The starting design is a 73-residue minibinder with no reliably predicted way of sitting on its target, a B30.2/SPRY domain-containing protein from Globodera.

Target sequence, possibly one domain of the protein: MSISSKSTNKEGILADQVSIDQFLRLQTAISELEHKQKNDQEELLRKMVAELEEQKLSNVNKFAELEQQNALQETVVKMEKYQKEQQQNIVDLQKTVGALKELDYGIFYYEITIVEQGKYFLLIGLATKQMPLDDWVGYYEGTYAYANWGHFWGHEVDGCSRTTSGRRPYIERQPKFGVRDVIGCGVNLATRQIIYTKNGQRLETAGLCVDFGAHLFPCVTMDGKIEANFGPNFKFNIADGI

Starting design: MINIADLDNDDYVIVDVFWYSPDIIVVVLRDREDDDRYRVVVFDYDSDEPVYESPDGDDDLEYIIDEAIRRLR

Co-folded model of the target and the binder:
């Protein structure tokens, strides 16, 4: 700020008062500019804080979506592991059945030895090609199975029980099975009667017939380890199945 | 270590088994002497023990299934 030199004559007194008035107007103008600049800075800061808060909320939502996606991915990995294990069991059974196609018996029959028992289920039976890998043999329509908790699944007969969902027939009070047991499943090709065995003993299956409308394949639904036996040496005497 | 086969015994019969989700299995049991009493046992595929077991004897099947599902969330 520069200040003019004073004049002491009449015109000088007027000049000094005009100069003082100009100085005071300038100081007021500076104060108003400083106030405006402060207000503009405060408004800009409020806008920036609001934008940062909006971006923070957006990032929180993105993290929540990523957490959900990760949980889904973990579930998919578990499901793929289960499906891969079932697919390997199917492939092993199909490979052995291919080796047995040269045998022309009046009965189709196979045995499974339980090596390691899982915690959930073990179903041994006959499936169709339409059965999805994530379904259970005996639960899927047109499939049949013997369950390790002592049920025969899939057999629609008078007096059968039904699931609480009302869809699947089952027959309870059959022998349970587990580690070291040898379980057989088959069908008499002439009568369509299913055959279930436990440790070489034929179970009561009178009236339990399969539908030949779809091609049936040996199928195991399980968590554990099994050994498949497609013959010619079985624990069950297959002549008794005819 | 609890296996599904052990749940079907002299006291209870397995009357349904279903997937709730890709890694959750729900087992529905009915009292062999009381057709109106149910239990639910829930398994996680990777767990060695049930993740939920309903209290013994309940006649409200939908309630005990809903309660079991609620506990999983």
């Amino acid at each position: 700020m520069s200040i003019s030199s004073k004049s002491t004559n009449k015109e000088g007194i007027l000049a000094d008062q005009v100069s003082i008035d100009q100085f005071l107007r300038l100081q007021t103008a500076i104060s108003e500019l400083e106030h405006k600049q402060k207000n503009d800075q405060e408004e800009l800061l409020r806008k920036m804080v609001a934008e940062l808060e909006e971006q923070k909320l957006s990032n929180v939502n993105k993290f929540a979506e990523l957490e959900q996606q990760n949980a889904l991915q973990e579930t998919v990995v578990k499901m793929e592991k289960y499906q891969k294990e079932q697919q390997q069991n199917i492939v092993d059974l199909q490979k052995t059945v291919g080796a047995l196609k040269e045998l022309d018996y009046g009965i189709f029959y196979y045995e499974i030895t339980i090596v390691e028992q899982g915690k959930y289920f073990l179903l041994i039976g006959l499936a169709t090609k339409q059965m999805p890998l994530d379904d259970w043999v005996g639960y899927y329509e047109g499939t049949y199975a013997y369950a390790n908790w002592g049920h025969f699944w899939g057999h629609e007969v008078d007096g059968c029980s039904r699931t609480t969902s009302g869809r699947r027939p089952y027959i309870e009070r059959q022998p349970k099975f587990g580690v070291r047991d040898v379980i057989g499943c088959g069908v008499n090709l002439a009568t369509r009667q299913i055959i279930y065995t436990k440790n070489g003993q034929r179970l009561e299956t009178a009236g339990l017939c399969v539908d030949f409308g779809a091609h049936l394949f040996p199928c195991v639904t399980m968590d554990g380890k099994i050994e498949a036996n497609f013959g010619p040496n079985f624990k069950f005497n297959i002549a008794d199945g005819i | 270590m609890i296996n599904i086969a052990d749940l079907d015994n002299d006291d209870y019969v397995i009357v349904d088994v279903f997937w709730y989700s890709p890694d959750i299995i729900v087992v529905v049991l009915r009292d062999r002497e009381d057709d109106d009493r149910y239990r639910v046992v829930v398994f996680d595929y990777d767990s060695d023990e049930p993740v939920y077991e309903s209290p013994d004897g309940d006649d409200d099947l939908e309630y005990i299934i809903d309660e079991a599902i609620r506990r999983l969330r």

All structures and effects here are computed, and none has been confirmed by experiment. Mutations are always in the binder, and each round is compared with the parent sequence, the best design so far.

## Round 1: first strand and loops

Ile4Leu/Ile14Tyr/Trp19Pro/Pro22Glu changes two loop residues and, at 14 and 19, the first strand. With the parent sequence unplaced, the original contacts are unknown. As modeled, the set appears to leave binding about the same.

Leu4 forms a backbone-to-backbone hydrogen bond with target Tyr120 and rests against it and Trp149. Tyr14 meets target Trp149 and His151, Pro19 meets target Trp136 and Tyr139, and Glu22 finds no lasting partner. Despite these aromatic contacts, nothing is kept.

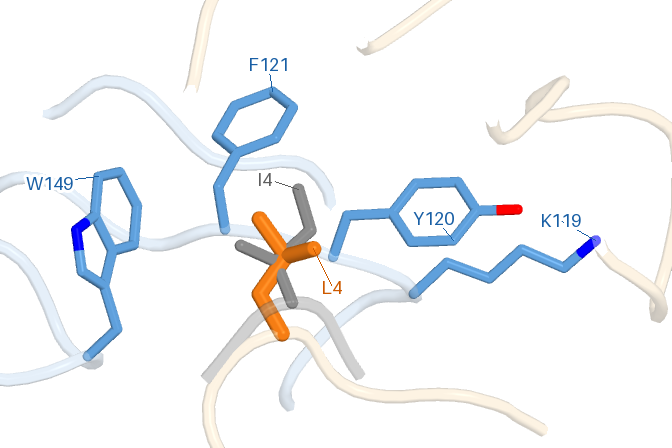
Ile4Leu near target Lys119, Tyr120, Phe121 and Trp149, with the old side chain gray, the new one orange and target residues blue. Only one of the repeated predictions is pictured each time, with dashes for its possible hydrogen bonds; the text counts only contacts that most of the models share.

## Round 2: loop positions 8 and 47

Introduce Asp8Tyr/Ser47Glu, at loop sites with no established partners, and what you get is a decline in predicted binding. The variant cannot be placed reliably either, so contacts do not explain the loss.

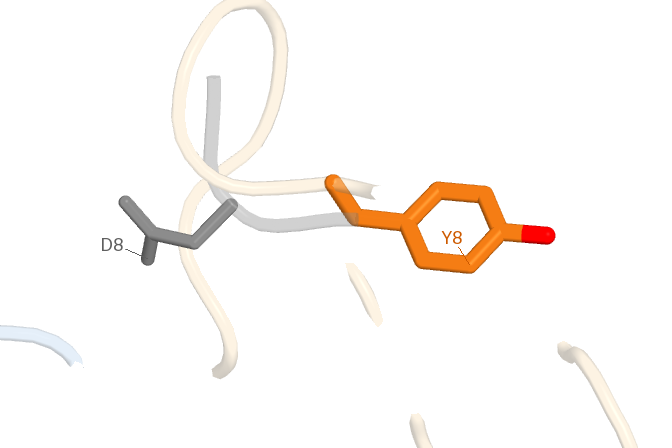
Asp8Tyr, with the old binder overlaid on the new pose and no target residue near enough to draw.

## Round 3: four scattered sites

Ala5Pro/Val17Ile/Asp36Ser/Tyr45Lys alters first-strand position 17 and three loop residues, all with unknown contacts. Assessed against the target, it shows essentially no change in predicted affinity.

Pro5 nestles against target Tyr120, Phe121, Asn148 and Trp149, and Ile17 against target Trp136 and Trp149. The Lys45 backbone hydrogen-bonds to target Tyr120, while Ser36 has no consistent contact. The parent sequence stands.

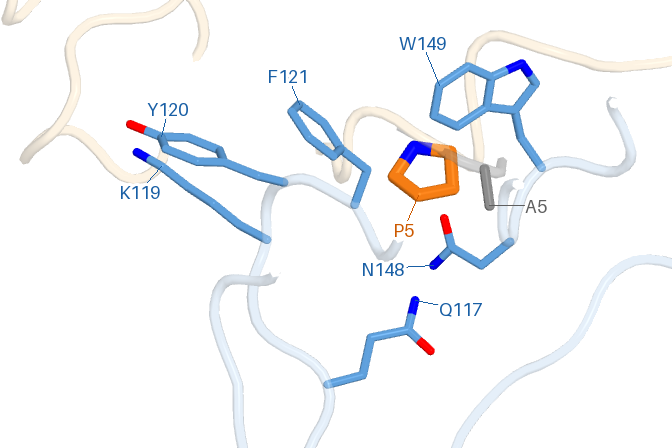
Ala5Pro among target residues including Tyr120, Phe121, Asn148 and Trp149.

## Round 4: two hydrophobic swaps

What is modeled here is Ile4Leu/Phe43Trp, at loop and third-strand sites without known partners, and it appears to leave binding unaffected. Leu4 pairs its backbone with that of target Lys119 and leans on target Tyr120 and Phe121. Trp43 only grazes target Lys119, so its larger ring may have little to offer.

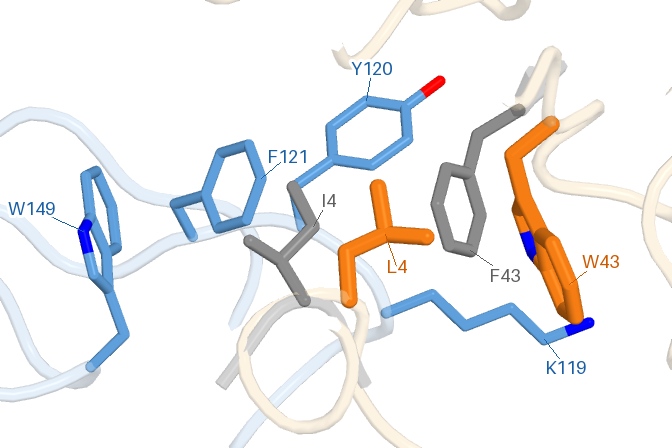
Ile4Leu/Phe43Trp with target Lys119, Tyr120, Phe121 and Trp149.

## Round 5: four loop residues

Introduce Ile4Val/Asp8Asn/Tyr45Lys/Ser47Glu, again with no earlier contacts to go on, and predicted binding declines. The variant has no dependable placement. Like round 2, it removes Asp8 and adds Glu47, making both changes suspects without isolating either.

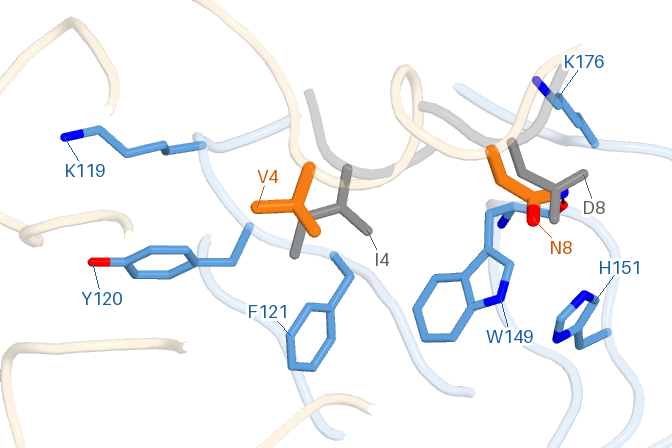
Ile4Val/Asp8Asn with target Lys119, Tyr120, Phe121, Trp149, His151 and Lys176.

## Round 6: position 4 alone

Ile4Val trims one carbon from a loop residue whose contacts are unresolved. The computed result is no real change in affinity. Val4 bonds to the backbone of target Lys119 and touches target Tyr120 and Phe121, as leucine does in round 4. The site seems to tolerate several aliphatic shapes.

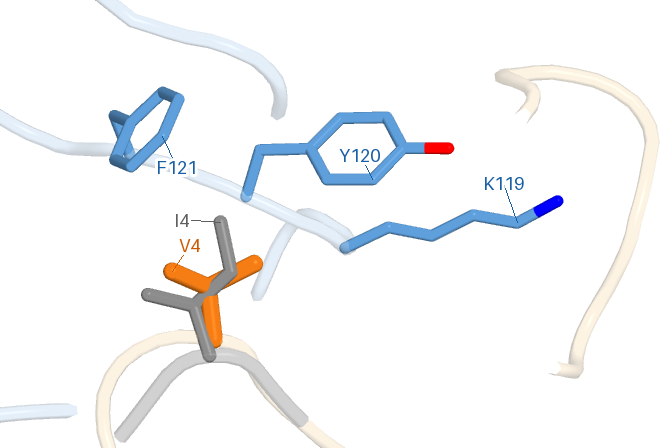
Ile4Val beside target Lys119, Tyr120 and Phe121, with the old binder overlaid on the new pose.

## Round 7: position 23

The mutation modeled is Asp23Thr, removing a loop charge with no known partner, and it appears to make little difference to binding. Thr23 makes no persistent target contact, which may be why.

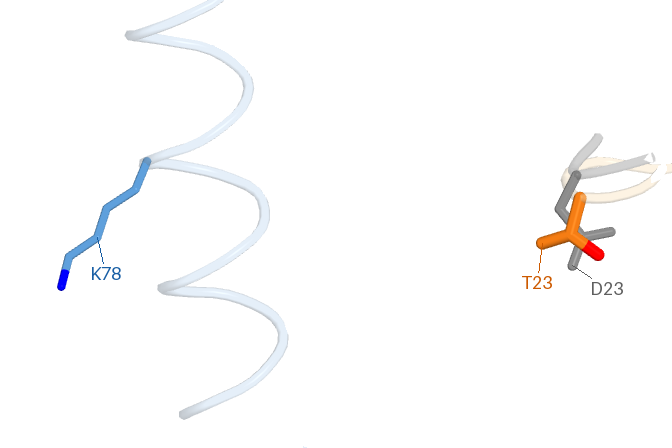
Asp23Thr with target Lys78.

## Round 8: position 15

Introduce Val15Lys, replacing a first-strand valine of unknown contacts with a long, charged side chain, and you get no appreciable shift in predicted binding. Placement remains uncertain, leaving no contacts to interpret.

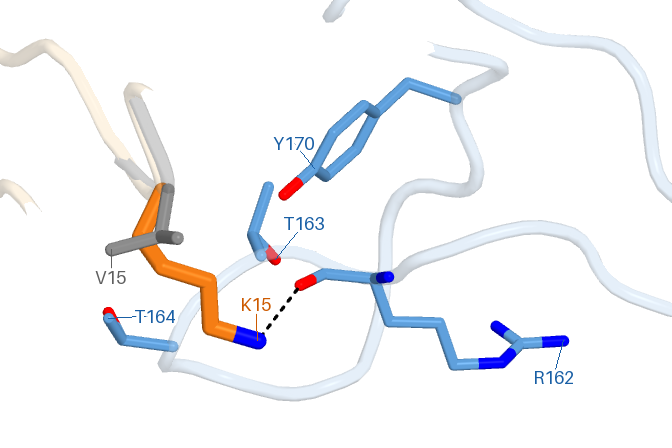
Val15Lys with target Arg162, Thr163, Thr164 and Tyr170.

## Round 9: a loop combination

Asn3Ser/Ile4Leu/Asp8Asn/Ser47Asp changes four loop residues with unassigned partners. Against the target, its computed affinity is about unchanged, and its position is still unsettled. Asp8Asn appears here without a net loss, which shifts suspicion for rounds 2 and 5 toward Ser47Glu, although the accompanying mutations differ.

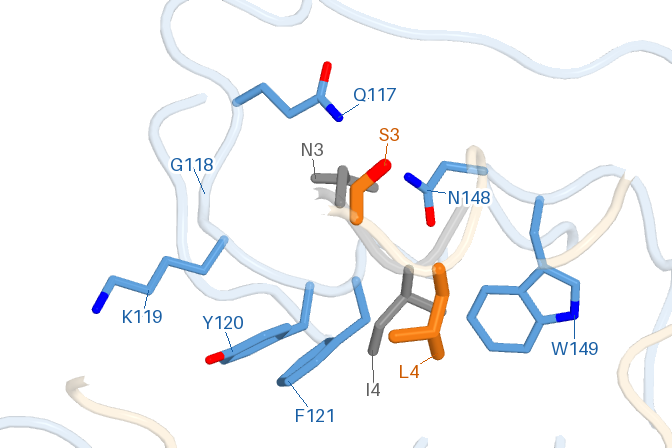
Asn3Ser/Ile4Leu with target Gln117 through Phe121, Asn148 and Trp149.

## Round 10: position 19

What is modeled in this case is Trp19Lys, replacing a bulky first-strand aromatic of undetermined contacts, and it appears to enhance binding.

Lys19 hydrogen-bonds to the backbone of target Asp134 and lies against target Trp136. Lysine plausibly fits because its carbon chain can rest on the ring while its amine reaches a backbone carbonyl. The proline of round 1 has no such donor. This variant becomes the parent sequence.

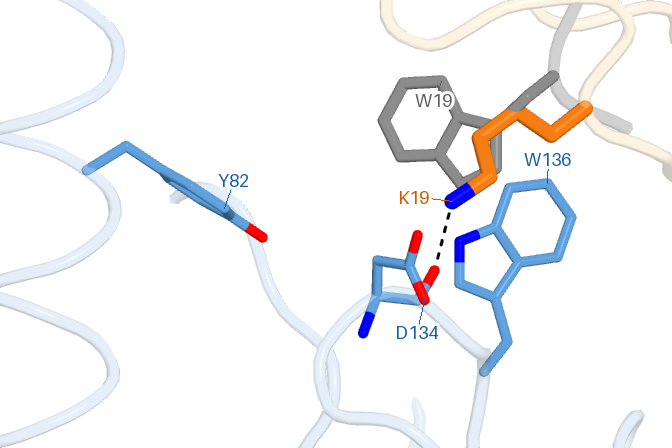
Trp19Lys with target Tyr82, Asp134 and Trp136.

## Round 11: positions 3 and 17

The mutations are Asn3Thr/Val17Phe. Loop residue Asn3 touches target Gln117 and hydrogen-bonds to target Asn148 and the backbone of Gly118, Lys119 and Tyr120. Val17 contacts target Trp136 and Trp149. Introduce the pair and what you get is a large improvement in predicted binding.

Phe17 sits among target Phe121, Trp136, Tyr139, Trp149 and Trp153, and its backbone hydrogen-bonds to that tyrosine. Thr3 simply rests on target Lys119, giving up the asparagine's bonds, and the Ala5 backbone loses its bond to target Lys176. Filling the aromatic pocket with a ring is the likeliest explanation, though neither mutation is tested alone. Both carry forward.

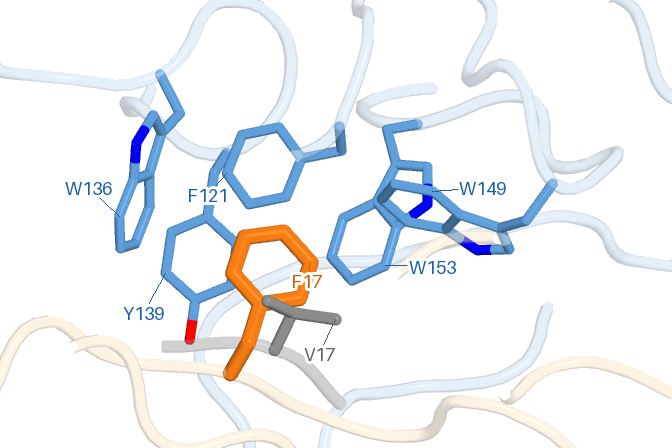
Val17Phe among target Phe121, Trp136, Tyr139, Trp149 and Trp153.

## Round 12: positions 18 and 48

Phe18Asp/Asp48Gln replaces a first-strand residue that skims target Trp136 and a loop residue that skims target Lys119. Judged against the target, it brings a large loss in predicted affinity.

Asp18 remains in marginal contact. Gln48 hydrogen-bonds to target Asp223 and the Lys119 backbone, and binder Glu49 gains a salt bridge to that lysine. However, backbone hydrogen bonds vanish from binder Asp23 to target Tyr120 and from binder Tyr45 and Ser47 to target Lys119. These may outweigh the new bonds, or aspartate, a poor strand former, may unsettle the strand beside binder Phe17.

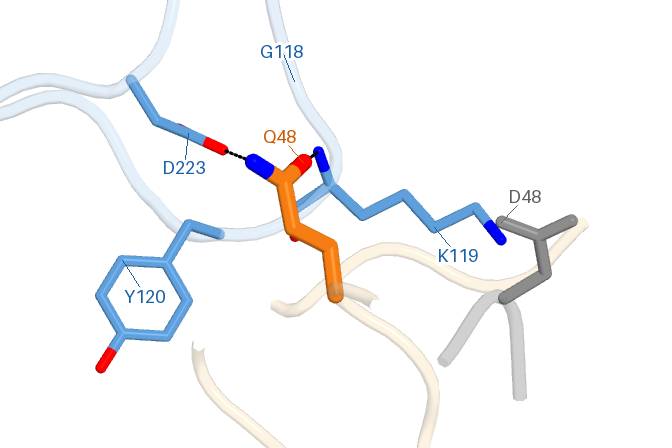
Asp48Gln with target Gly118, Lys119, Tyr120 and Asp223, the old binder overlaid on the new pose.

## Round 13: position 37

Arg37Lys swaps a third-strand residue that has no regular target partner. In the model, it appears to leave binding much as it was. Lys37 keeps the charge and likewise stays out of the interface, a likely reason. The mutation is not retained.

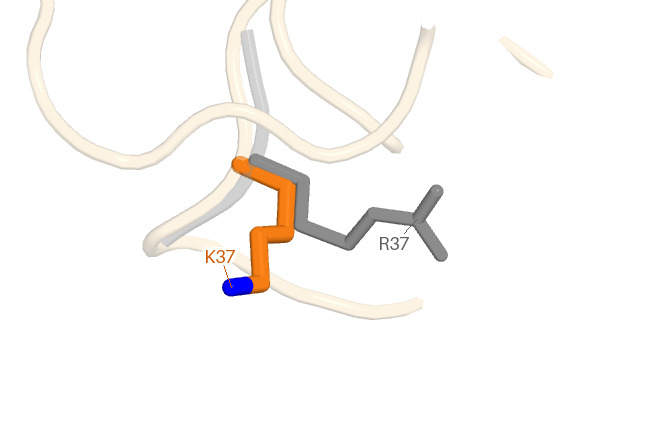
Arg37Lys, with no target residue within drawing distance.

## Round 14: two loops and two strands

The set is Ile4Val/Lys19Arg/Val28Ile/Tyr45Lys. Ile4 engages target Lys119 through Phe121, Lys19 engages target Asp134 and Trp136, and second-strand Val28 brushes target Thr164. Tyr45 lies against target Tyr120 and Asp223, with its backbone bonded to target Lys119 and Tyr120. Introduce all four and predicted binding improves.

Val4, Arg19 and Ile28 repeat their predecessors' contacts. Lys45 keeps the backbone bonds but loses the ring's packing. Binder Phe43 now meets target Tyr120, while binder Val15 loses a backbone bond with target Thr164. Repacking around target Tyr120 may help, but the contacts do not clearly explain the gain. All four mutations enter the parent sequence.

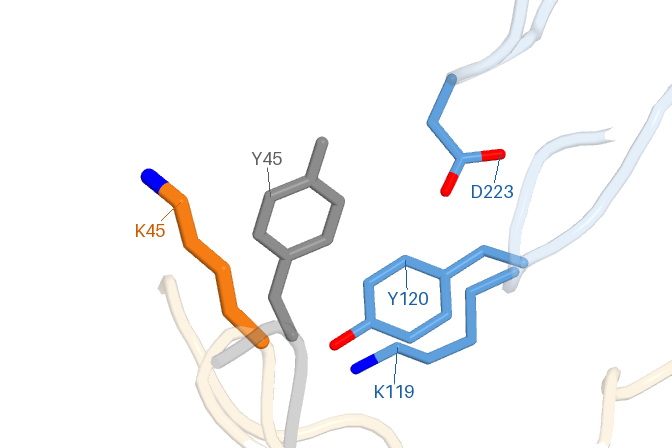
Tyr45Lys with target Lys119, Tyr120 and Asp223.

## Round 15: first-strand charges

Asp16Asn/Arg19Glu neutralizes one charge and reverses another. Asp16 sits against target Thr163 and Thr164 and hydrogen-bonds to target Tyr139, Thr164 and Ser165, including the backbones of the last two. Arg19 reaches target Trp136 and the Asp134 backbone. The computed result is a large loss in affinity.

The binder no longer has a reliable placement. Asparagine probably serves a cluster of hydrogen-bond donors less well than aspartate, and glutamate cannot donate to a backbone carbonyl. Either or both could be responsible.

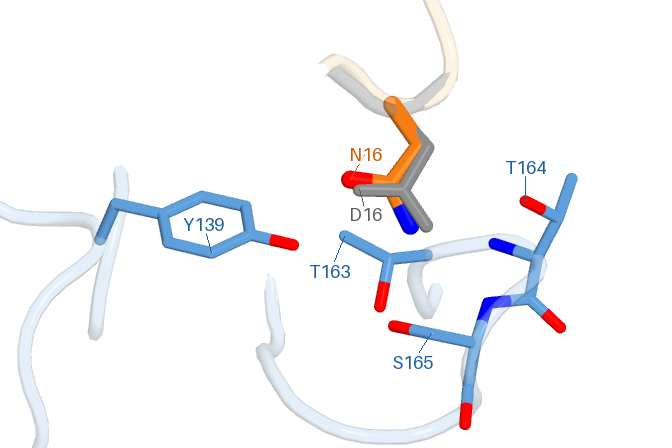
Asp16Asn with target Tyr139, Thr163, Thr164 and Ser165, the variant overlaid on the earlier design's pose.

## Round 16: positions 3 and 9

What is modeled is Thr3Asp/Asn9Glu, at loop residues that respectively rest on target Lys119 and graze target Lys176, and it appears to impair binding.

Asp3 hydrogen-bonds to target Gln117, but both it and binder Phe43 lose their packing with target Lys119. Glu9 still only grazes target Lys176. Neither acid gains a salt bridge, so the lost packing may go uncompensated.

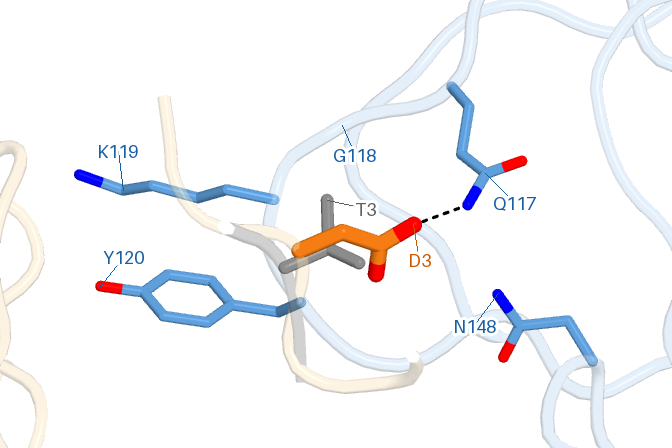
Thr3Asp with target Gln117 through Tyr120 and Asn148.

## Round 17: the N-terminus and position 16

The mutations are Ile2Asp/Thr3Leu/Ala5Tyr/Asp16His. Ile2 brushes target Lys119, Thr3 rests on it, Ala5 touches target Trp149, and Asp16 bonds to target Tyr139, Thr164 and Ser165. Introduce the set and what you get is a steep decline in predicted binding.

The variant cannot be positioned with confidence. Losing the Asp16 network is a plausible cause shared with round 15, though the other three mutations may contribute.

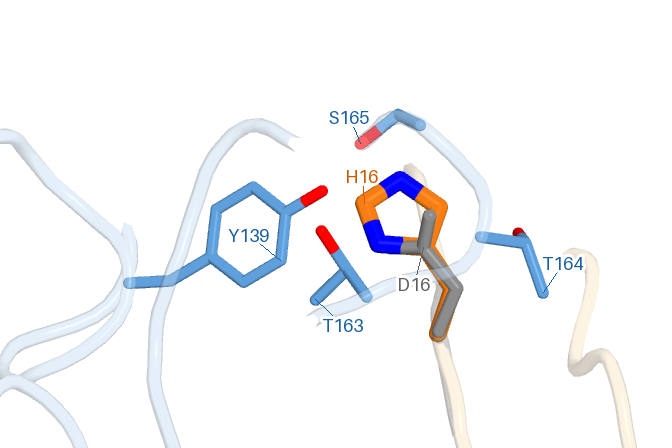
Asp16His with target Tyr139, Thr163, Thr164 and Ser165, the variant overlaid on the earlier design's pose.

## The resulting design and its interface

The best design comes from round 14 and differs from the start by Asn3Thr/Ile4Val/Val17Phe/Trp19Arg/Val28Ile/Tyr45Lys. Its predicted binding is far better than the starting design's, and its interface is modeled with confidence.

Final sequence: MITVADLDNDDYVIVDFFRYSPDIIVVILRDREDDDRYRVVVFDKDSDEPVYESPDGDDDLEYIIDEAIRRLR

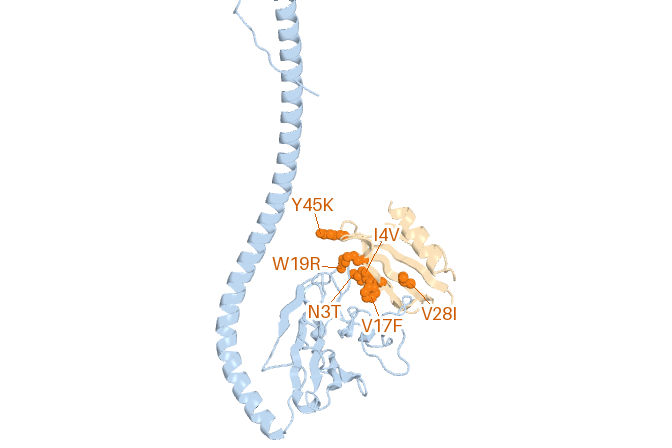
The whole final complex, with the target pale blue, the binder pale orange and side chains that differ from the start as orange spheres.

The predictions favor a binder whose first strand presents three kinds of side chain. Aspartate at 16 accepts hydrogen bonds from target Tyr139, Thr164 and Ser165. Phenylalanine at 17 fills the aromatic pocket around target Trp136 and Trp149. Lysine or arginine at 19 lies along target Trp136 and donates to the Asp134 backbone. Of these, only lysine at 19 is supported by a mutation made alone.

Around that core, the favored design holds the target's Lys119 to Phe121 loop with threonine at 3, an aliphatic residue at 4, phenylalanine at 43 and backbone hydrogen bonds from 44, 45 and 47. Binder Asp8 adds a hydrogen bond to target His151, and binder Arg32 a salt bridge to target Glu172, although target Arg173 puts a like charge nearby.

On the evidence of combined mutations, the predictions argue against replacing binder Asp16, placing acids at 3, 18 or 19, or using glutamate at 47. They favor preserving the packing and backbone bonds around target Lys119 and Tyr120 over trading them for new polar side-chain contacts.